Exploring a minibinder against a DUF6841 protein

The target, a DUF6841 domain-containing protein from Sphaerotilaceae, possibly shown as a single domain: MSLQEVQHFFERYEAAFNALDGDAVADLWHSPSGIAHDHDGVGAVTWWADEAPMRANHLALCDIYRKAGFHRTVGRLVDHHDLGLNQSTALMDWTIERQDGSTLQRFHTHYHLMRGAAGPKVLMCAAYEENIAEMKNHAAE

The starting binder, 72 residues long: SEEEEELAEAVREKAEEMDEDEQEDAAREAMDTFRNNQLSPFVKEMLIIVIAAIIEVSGGGDLADELEELLD

The two are predicted to dock like this:
């Protein structure tokens, strides 16, 4: 997928996230889909074979941010790689802000996007504990 | 972690804007959500932080006992 298609996808994702609309966020994910993440010191996978569990997870995440005083999020596309016509990887930098403009959370997420019959959606993402010192060293290269 | 502490602080600040009934409703809603075993461990860990932060502001009592039972 081109840079412009990936940027447009994350504009839609940012809008859904800003609305705290868990159904709109879930609509941007494939079924099946999943998350690679860190759990108990090792890498682990949450894989949703069915649509309903995936949707429930995104609804819960939006509810968490609502209870935390979420005001808005800004996503910045850090990097992307075309994987032919219908796939891409993307690294997003998300900043979540409170109403006073202070940062609630800031994190990176790596996404695998795939264009299916219903358009581009997330197949998988990596939610990970960041190694700030290692990232700074690599950025300087 | 710093991210977990920042989330907890944000939830406490939000909960301080609520009355006692609203705090109880928010905590119970989050506990009901946590009972869904199809959620990712990441979301479930965040829910624990949310619940604990609301209970801290509310003064505990029955809600704290319910959280303890939930985590057993």
């Amino acid at each position: 997928m081109s840079l412009q298609e990936v940027q447009h996808f994350f504009e839609r994702y940012e809008a859904a996230f800003n609305a705290l609309d868990g159904d709109a966020v879930a609509d941007l994910w494939h079924s099946p889909s999943g998350i690679a993440h860190d759990h108990d010191g090792v890498g682990a996978v949450t894989w949703w074979a069915d649509e309903a569990p995936m949707r429930a997870n995104h609804l819960a995440l939006c509810d968490i941010y609502r209870k935390a005083g979420f005001h808005r999020t800004v996503g910045r596309l850090v990097d992307h790689h075309d994987l032919g016509l219908n796939q891409s990887t993307a690294l997003m930098d998300w900043t979540i802000e409170r109403q006073d403009g202070s940062t609630l959370q800031r994190f990176h997420t790596h996404y695998h996007l795939m264009r299916g019959a219903a358009g581009p959606k997330v197949l998988m993402c990596a939610a990970y504990e960041e190694n700030i010192a290692e990232m700074k060293n690599h950025a300087a290269e | 972690s710093e991210e977990e502490e920042e989330l907890a602080e944000a939830v406490r600040e939000k909960a301080e804007e609520m009355d006692e009934d609203e705090q109880e409703d928010a905590a119970r809603e989050a506990m009901d959500t946590f009972r869904n075993n199809q959620l990712s461990p990441f979301v479930k860990e965040m829910l624990i932080i949310v619940i604990a932060a609301i209970i801290e502001v509310s003064g505990g009592g029955d809600l704290a006992d319910e959280l303890e039972e939930l985590l057993d």

The site centres on a target helix running from Pro53 to Ala68. Beside it lie strands carrying His37, His39, Thr46, Trp48 and Leu104 to Phe107, and loops carrying Arg98 and Glu129. The binder meets it with three helices and the loop between the second and third. All structures here are computer models, and all binding effects are predicted from them, not measured. Each variant is compared with the parent, the best design up to that point.

What does Q38F do in the binder's loop? The variant scores far below the parent. Like Gln38, Phe38 hydrogen-bonds through its backbone to the target's Trp48 and rests against Pro53, so the contacts do not explain the drop.

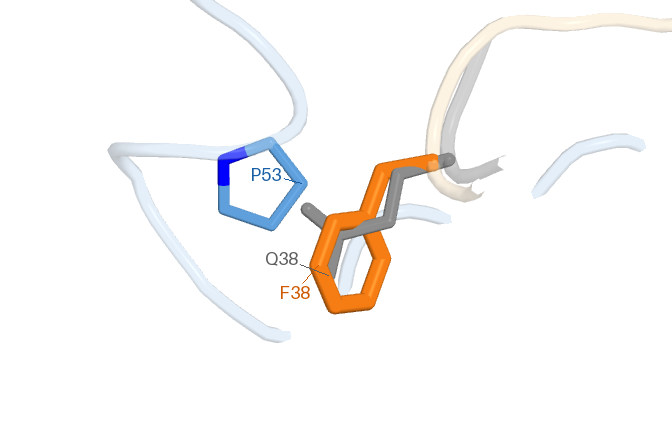
Q38F beside the target's Pro53, with the old side chain in gray, the new one in orange and target residues in blue. In every panel, a dashed line is a polar contact in that particular model; the text follows the consensus of the predictions, so the two can differ.

How do E3L and A10V fare together in the first helix? Predicted binding is reduced. Leu3 packs against the target's Tyr65 and Leu104, where Glu3 only brushed Gln105, but Val10 loses the fit that Ala10 had against Ala68 and Leu104. The binder shifts, gaining some contacts while its Val11, Glu13 and Lys14 lose theirs. The new hydrophobic packing apparently does not make up for this rearrangement.

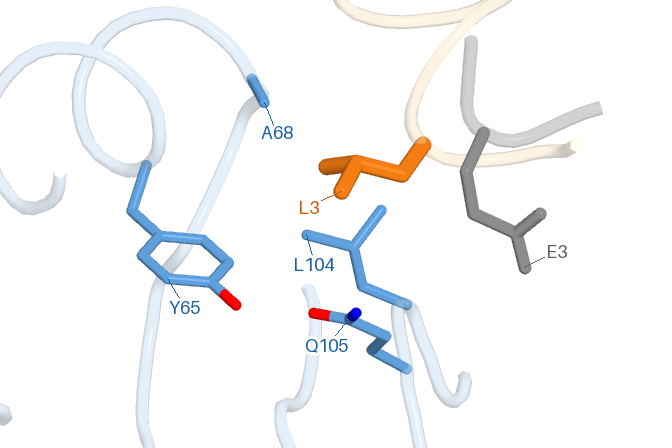
E3L near the target's Tyr65, Ala68, Leu104 and Gln105, with the old binder laid onto the new pose.

What about E13D in the first helix with L47W in the third? The pair is predicted to be severely damaging. The shorter Asp13 loses the salt bridge to the target's Arg98. Trp47 extends the contact of Leu47 from the target's Ile64 to Asp63 and Lys67, but the binder's Thr33 comes away from Ala60. Either the lost charge pair or the added bulk could be responsible.

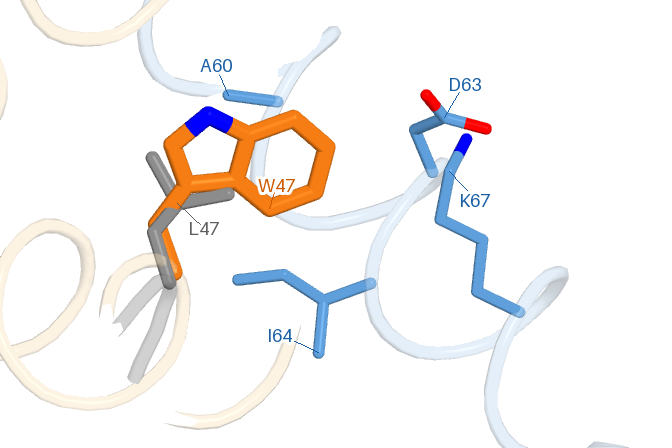
L47W with the target's Ala60, Asp63, Ile64 and Lys67.

Suppose Q38P in the loop is paired with P41E early in the third helix? This variant underperforms in silico. Proline has no backbone NH, and Pro38 loses the hydrogen bond to the target's Trp48 while staying against Pro53. Glu41 touches the target's His37 and His39 just as Pro41 did. The missing bond is a plausible cause, though neither swap is tested alone.

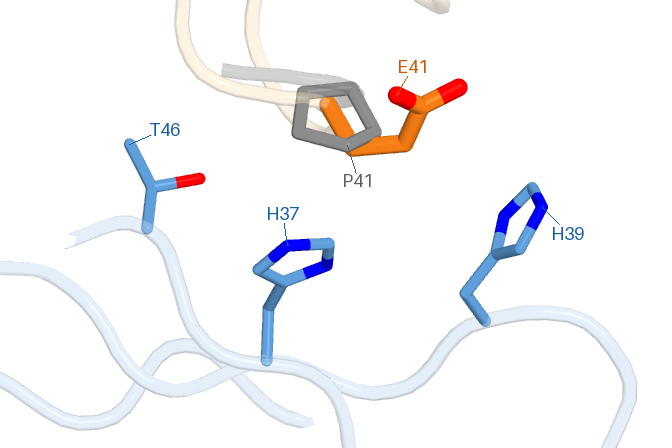
P41E with the target's His37, His39 and Thr46.

How does the first helix take E6L and K14A? The variant scores below the parent. Leu6 lacks the backbone-mediated hydrogen bond that Glu6 made with the target's Arg98, and Ala14 hardly reaches Lys67, against which the long Lys14 lay. With the loop's bond to Trp48 also gone, several small losses may add up.

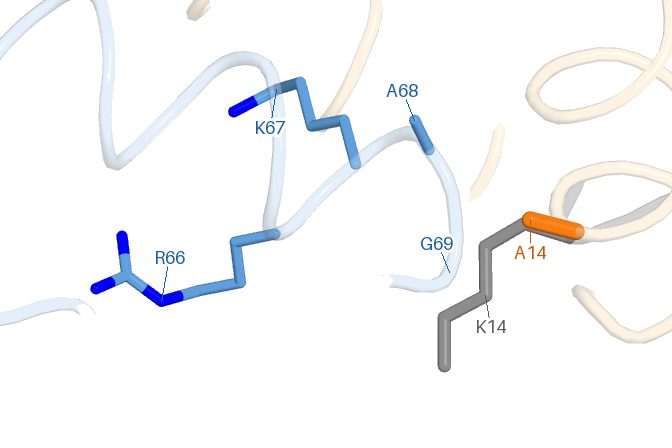
K14A beside the target's Arg66, Lys67, Ala68 and Gly69.

What comes of E9W in the first helix and N36D in the loop? Predicted binding is reduced. Glu9 only grazed the target's Arg98, and Asn36 its Ala56, and neither replacement finds a steady partner. The binder's Leu39 also slips off Ala56, so the large ring and the new charge seem to bring nothing in return.

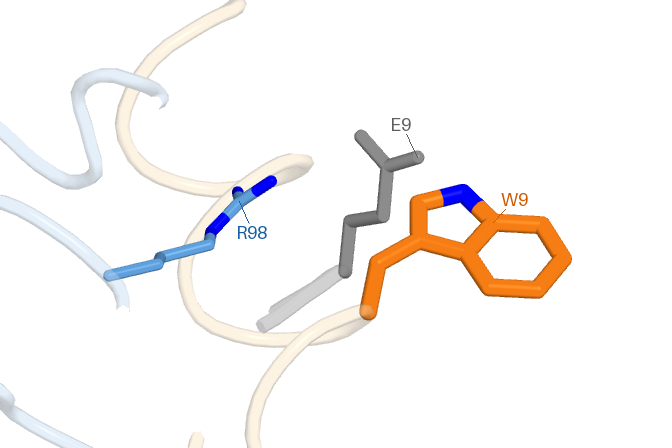
E9W near the target's Arg98.

How does E3D do in combination with L47F? It underperforms in silico by a wide margin. Asp3 is as marginal as Glu3, just skimming the target's Leu104 to Arg106. Phe47 keeps Ile64 and adds Ala60, while the binder's Thr33 loses Ala60 and Glu13 cedes its Arg98 salt bridge to Glu6. As with tryptophan, a ring at 47 may displace its neighbours.

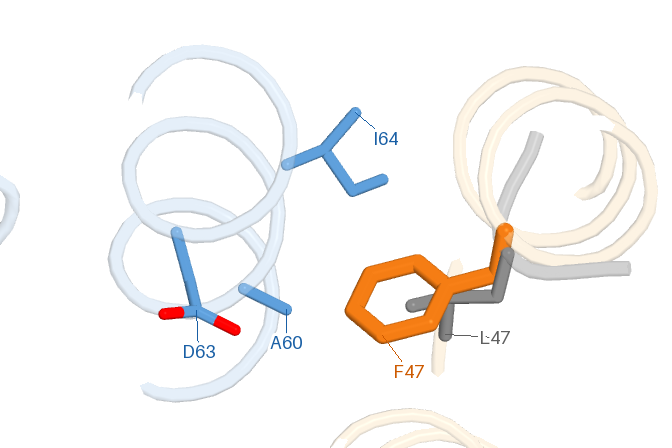
L47F with the target's Ala60, Asp63 and Ile64.

What follows from A10F with N36S? The variant scores far below the parent. The model cannot place it reliably, so there are no new contacts to read. The binder's Ala10 nestled against the target's Ala68 and Leu104, whereas Asn36 was peripheral, which makes crowding by phenylalanine the likelier explanation.

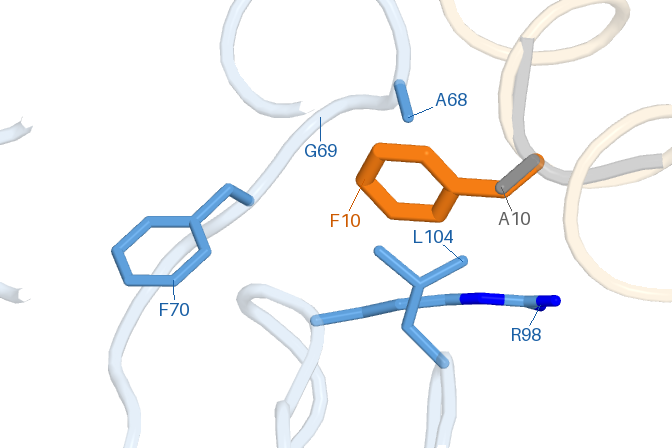
A10F laid onto the parent's pose, among the target's Ala68, Gly69, Phe70, Arg98 and Leu104.

What is the effect of E6S together with the loop swap L39M? Predicted binding is essentially unchanged, and the parent stays. Ser6 gives up the hydrogen bond to the target's Arg98, suggesting that this bond is dispensable. Met39, flexible and hydrophobic, covers Ala56, Asn57 and Ala60 on the target as Leu39 did.

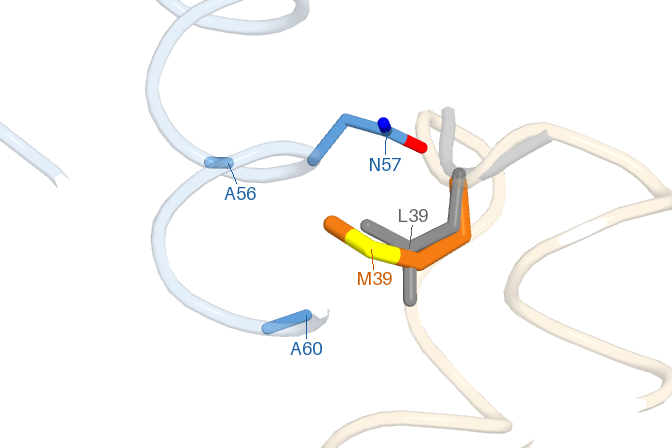
L39M against the target's Ala56, Asn57 and Ala60.

And V11L alone, in the first helix? It is predicted to be highly damaging. Val11 sat on the target's Ala68, and Leu11 reaches Lys67 too, but the binder's Thr33 and Leu39 both leave Ala60, and Glu6 replaces Glu13 at Arg98. One extra carbon may be enough to lever the binder off its seat.

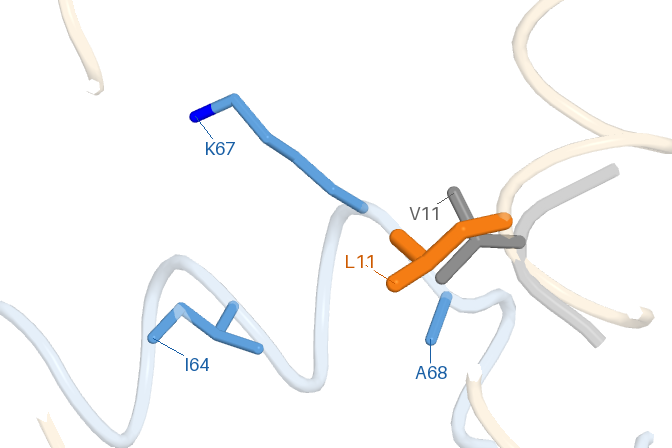
V11L with the target's Ile64, Lys67 and Ala68.

How does the loop respond to L39H? The variant falls far below the parent in silico. No dependable binding pose emerges. Since leucine and methionine both fit over the target's Ala56, Asn57 and Ala60, a rigid, polar ring probably suits this largely nonpolar patch poorly.

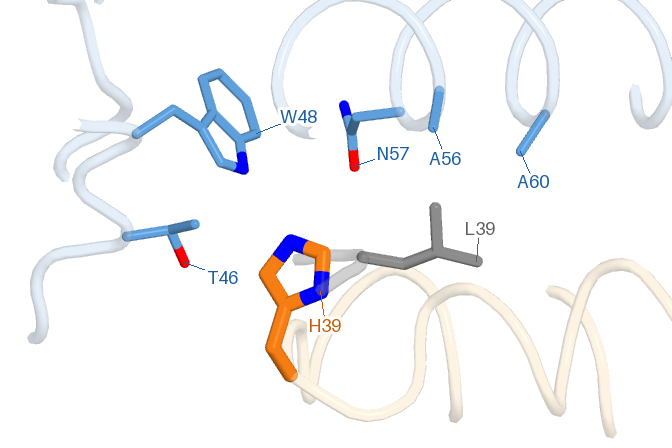
L39H laid onto the parent's pose, near the target's Thr46, Trp48, Ala56, Asn57 and Ala60.

What does E3N do by itself? Predicted binding is improved, and this variant becomes the parent. Where Glu3 scarcely met the target's Gln105, Asn3 packs against Gln105 and Glu129 and hydrogen-bonds to Glu129 and the backbone of Arg106. A neutral amide can donate hydrogen bonds as well as accept them, which may explain the gain. Leucine can do neither, and glutamate or aspartate would bring a like charge toward Glu129.

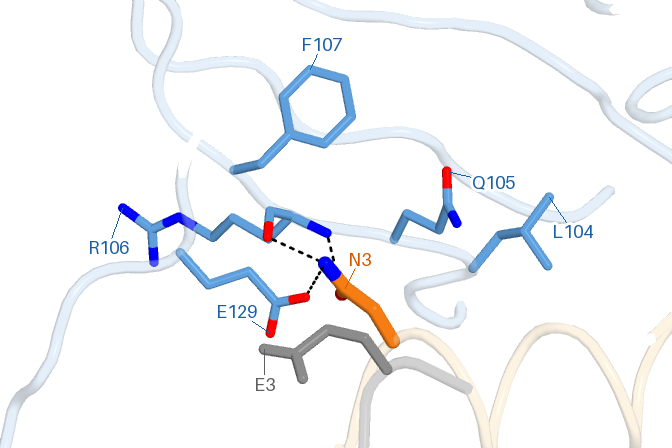
E3N with the target's Leu104, Gln105, Arg106, Phe107 and Glu129.

Where does adding E6T and A10G lead? The variant outperforms the parent in silico, and both swaps are carried forward with Asn3. Glu6 had only glancing contacts in this parent, whereas Thr6 packs on the target's Leu104 and hydrogen-bonds to its backbone. Gly10 gives up the packing of Ala10 on Ala68 and Arg98, while the binder's Glu9 gains a salt bridge with Arg98. Threonine's hydroxyl and methyl may suit the strand edge, and glycine may let the helix settle closer, but their contributions cannot be separated.

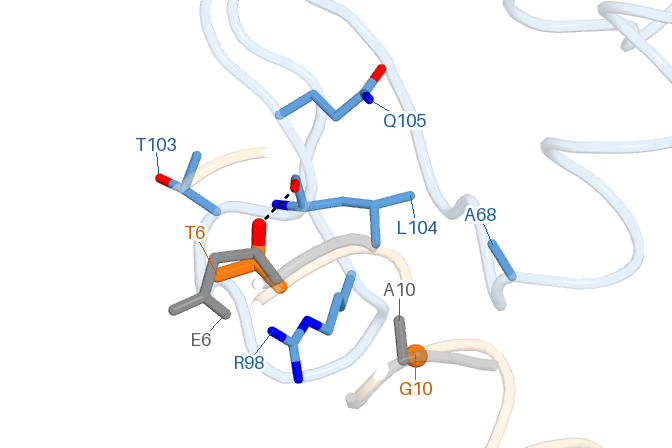
E6T and A10G with the target's Ala68, Arg98, Thr103, Leu104 and Gln105.

What happens with M46Q in the third helix? It is predicted to be tolerated, without displacing the parent. Met46 lay across the target's Leu61, Ile64 and Tyr65, and the more polar Gln46 keeps only Ile64. The binder's Leu7 now packs on Ile64 and Tyr65, perhaps compensating.

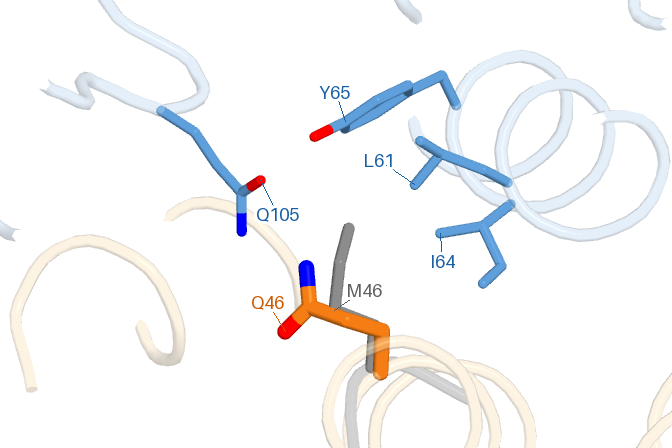
M46Q with the target's Leu61, Ile64, Tyr65 and Gln105.

How do L7F and L47Y compare with the parent? They score far below it. Phe7 turns the light touches of Leu7 into packing on the target's Tyr65, Ala68, Leu104 and Gln105. Tyr47 keeps Ile64 and hydrogen-bonds to Asp63 and the backbone of Ala60. Yet the binder's Leu39 loses Ala60, and Ser40 loses a hydrogen bond to Asn57. Every variant with a ring at 47 disturbs packing on Ala60, which points to crowding, although each carries a second swap.

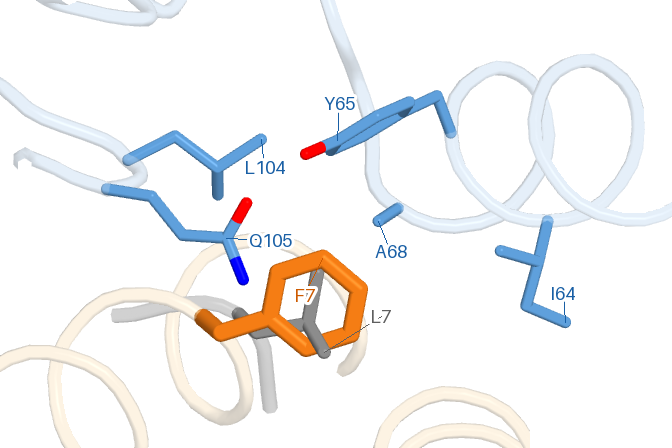
L7F among the target's Ile64, Tyr65, Ala68, Leu104 and Gln105.

What does I49V change in the third helix? Predicted binding stays about the same, and Ile49 is kept. Neither side chain makes lasting contact with the target, so trimming a carbon here probably matters little to the interface.

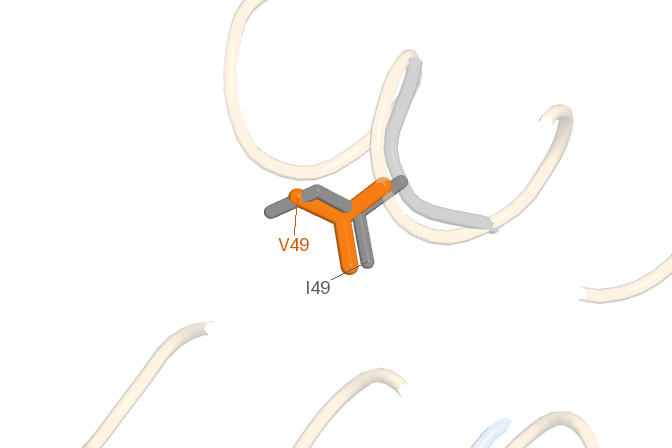
I49V, with no target residue close enough to be drawn.

And Q38I in the loop? The variant underperforms in silico. Ile38 only brushes the target's Trp48 and Pro53, losing the backbone hydrogen bond and packing of Gln38, and the binder's distant Asn3 lets go of Glu129. Phenylalanine kept the local contacts and still scored poorly, so the preference for glutamine is only partly explained.

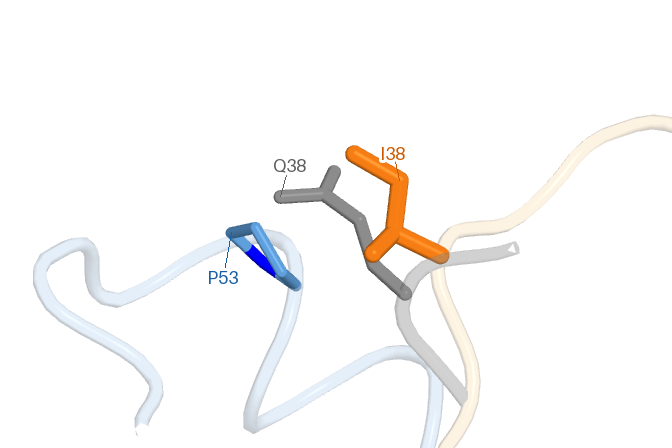
Q38I beside the target's Pro53.

How does P41I fare alone? It scores level with the parent and is not adopted. Ile41 leans on the target's His37 and His39 as Pro41 did, suggesting that this contact does not need proline's ring.

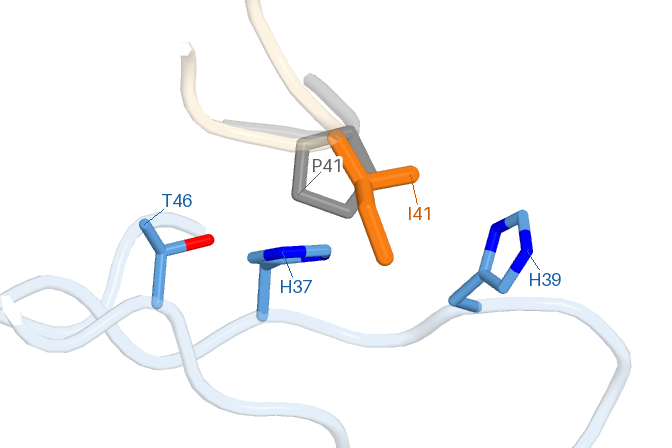
P41I with the target's His37, His39 and Thr46.

What if P41I is joined by A30F in the second helix? Predicted binding again hardly moves, and the parent stands. Ile41 keeps both histidines and adds a backbone hydrogen bond to the target's Thr46. Ala30 had no steady partner, whereas Phe30 packs on Asp63, Ile64 and Lys67. However, the binder's Glu29 loses its salt bridge to Lys67 and Val50 its packing there, so the gains and losses may cancel.

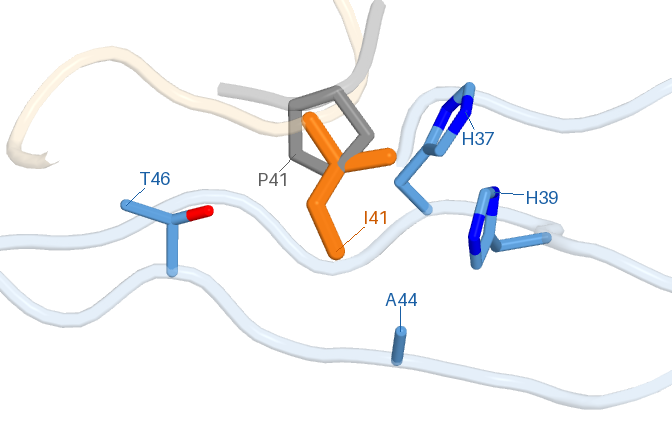
P41I with the target's His37, His39, Ala44 and Thr46.

The best design overall carries E3N, E6T and A10G. It scores far above the starting binder, and its interface is modelled with confidence.

Its sequence is: SENEETLAEGVREKAEEMDEDEQEDAAREAMDTFRNNQLSPFVKEMLIIVIAAIIEVSGGGDLADELEELLD

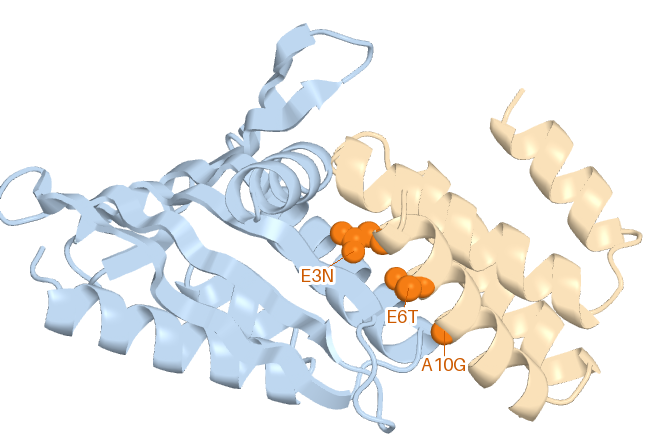
The final complex, with the target in pale blue, the binder in pale orange and the side chains that differ from the start as orange spheres.

For this target, the predictions favor short polar side chains early in the binder's first helix: Asn3 bonding to the target's Arg106 backbone and Glu129, and Thr6 to the Leu104 backbone, the latter tested together with Gly10. They favor little bulk facing the target's Ala68, with glycine or alanine at binder position 10 and valine at 11. The binder's Glu9 and Glu13 pair with the target's Arg98, and its Glu29 with Lys67.

In the binder's loop, the models prefer Gln38 by the target's Trp48 and Pro53 and leucine or methionine at 39 over Ala60, while Ser40 bonds to Asn57. The binder's Val43, Met46, Leu47 and Val50 cover the hydrophobic stretch around the target's Leu61 and Ile64, with some latitude at 46 and at nearby 41 and 49. The predictions argue against aromatic rings at binder positions 10, 38, 39 and 47 and against leucine at 11, and more broadly against bulk that gains local contacts while pulling the binder away from the target's Ala60.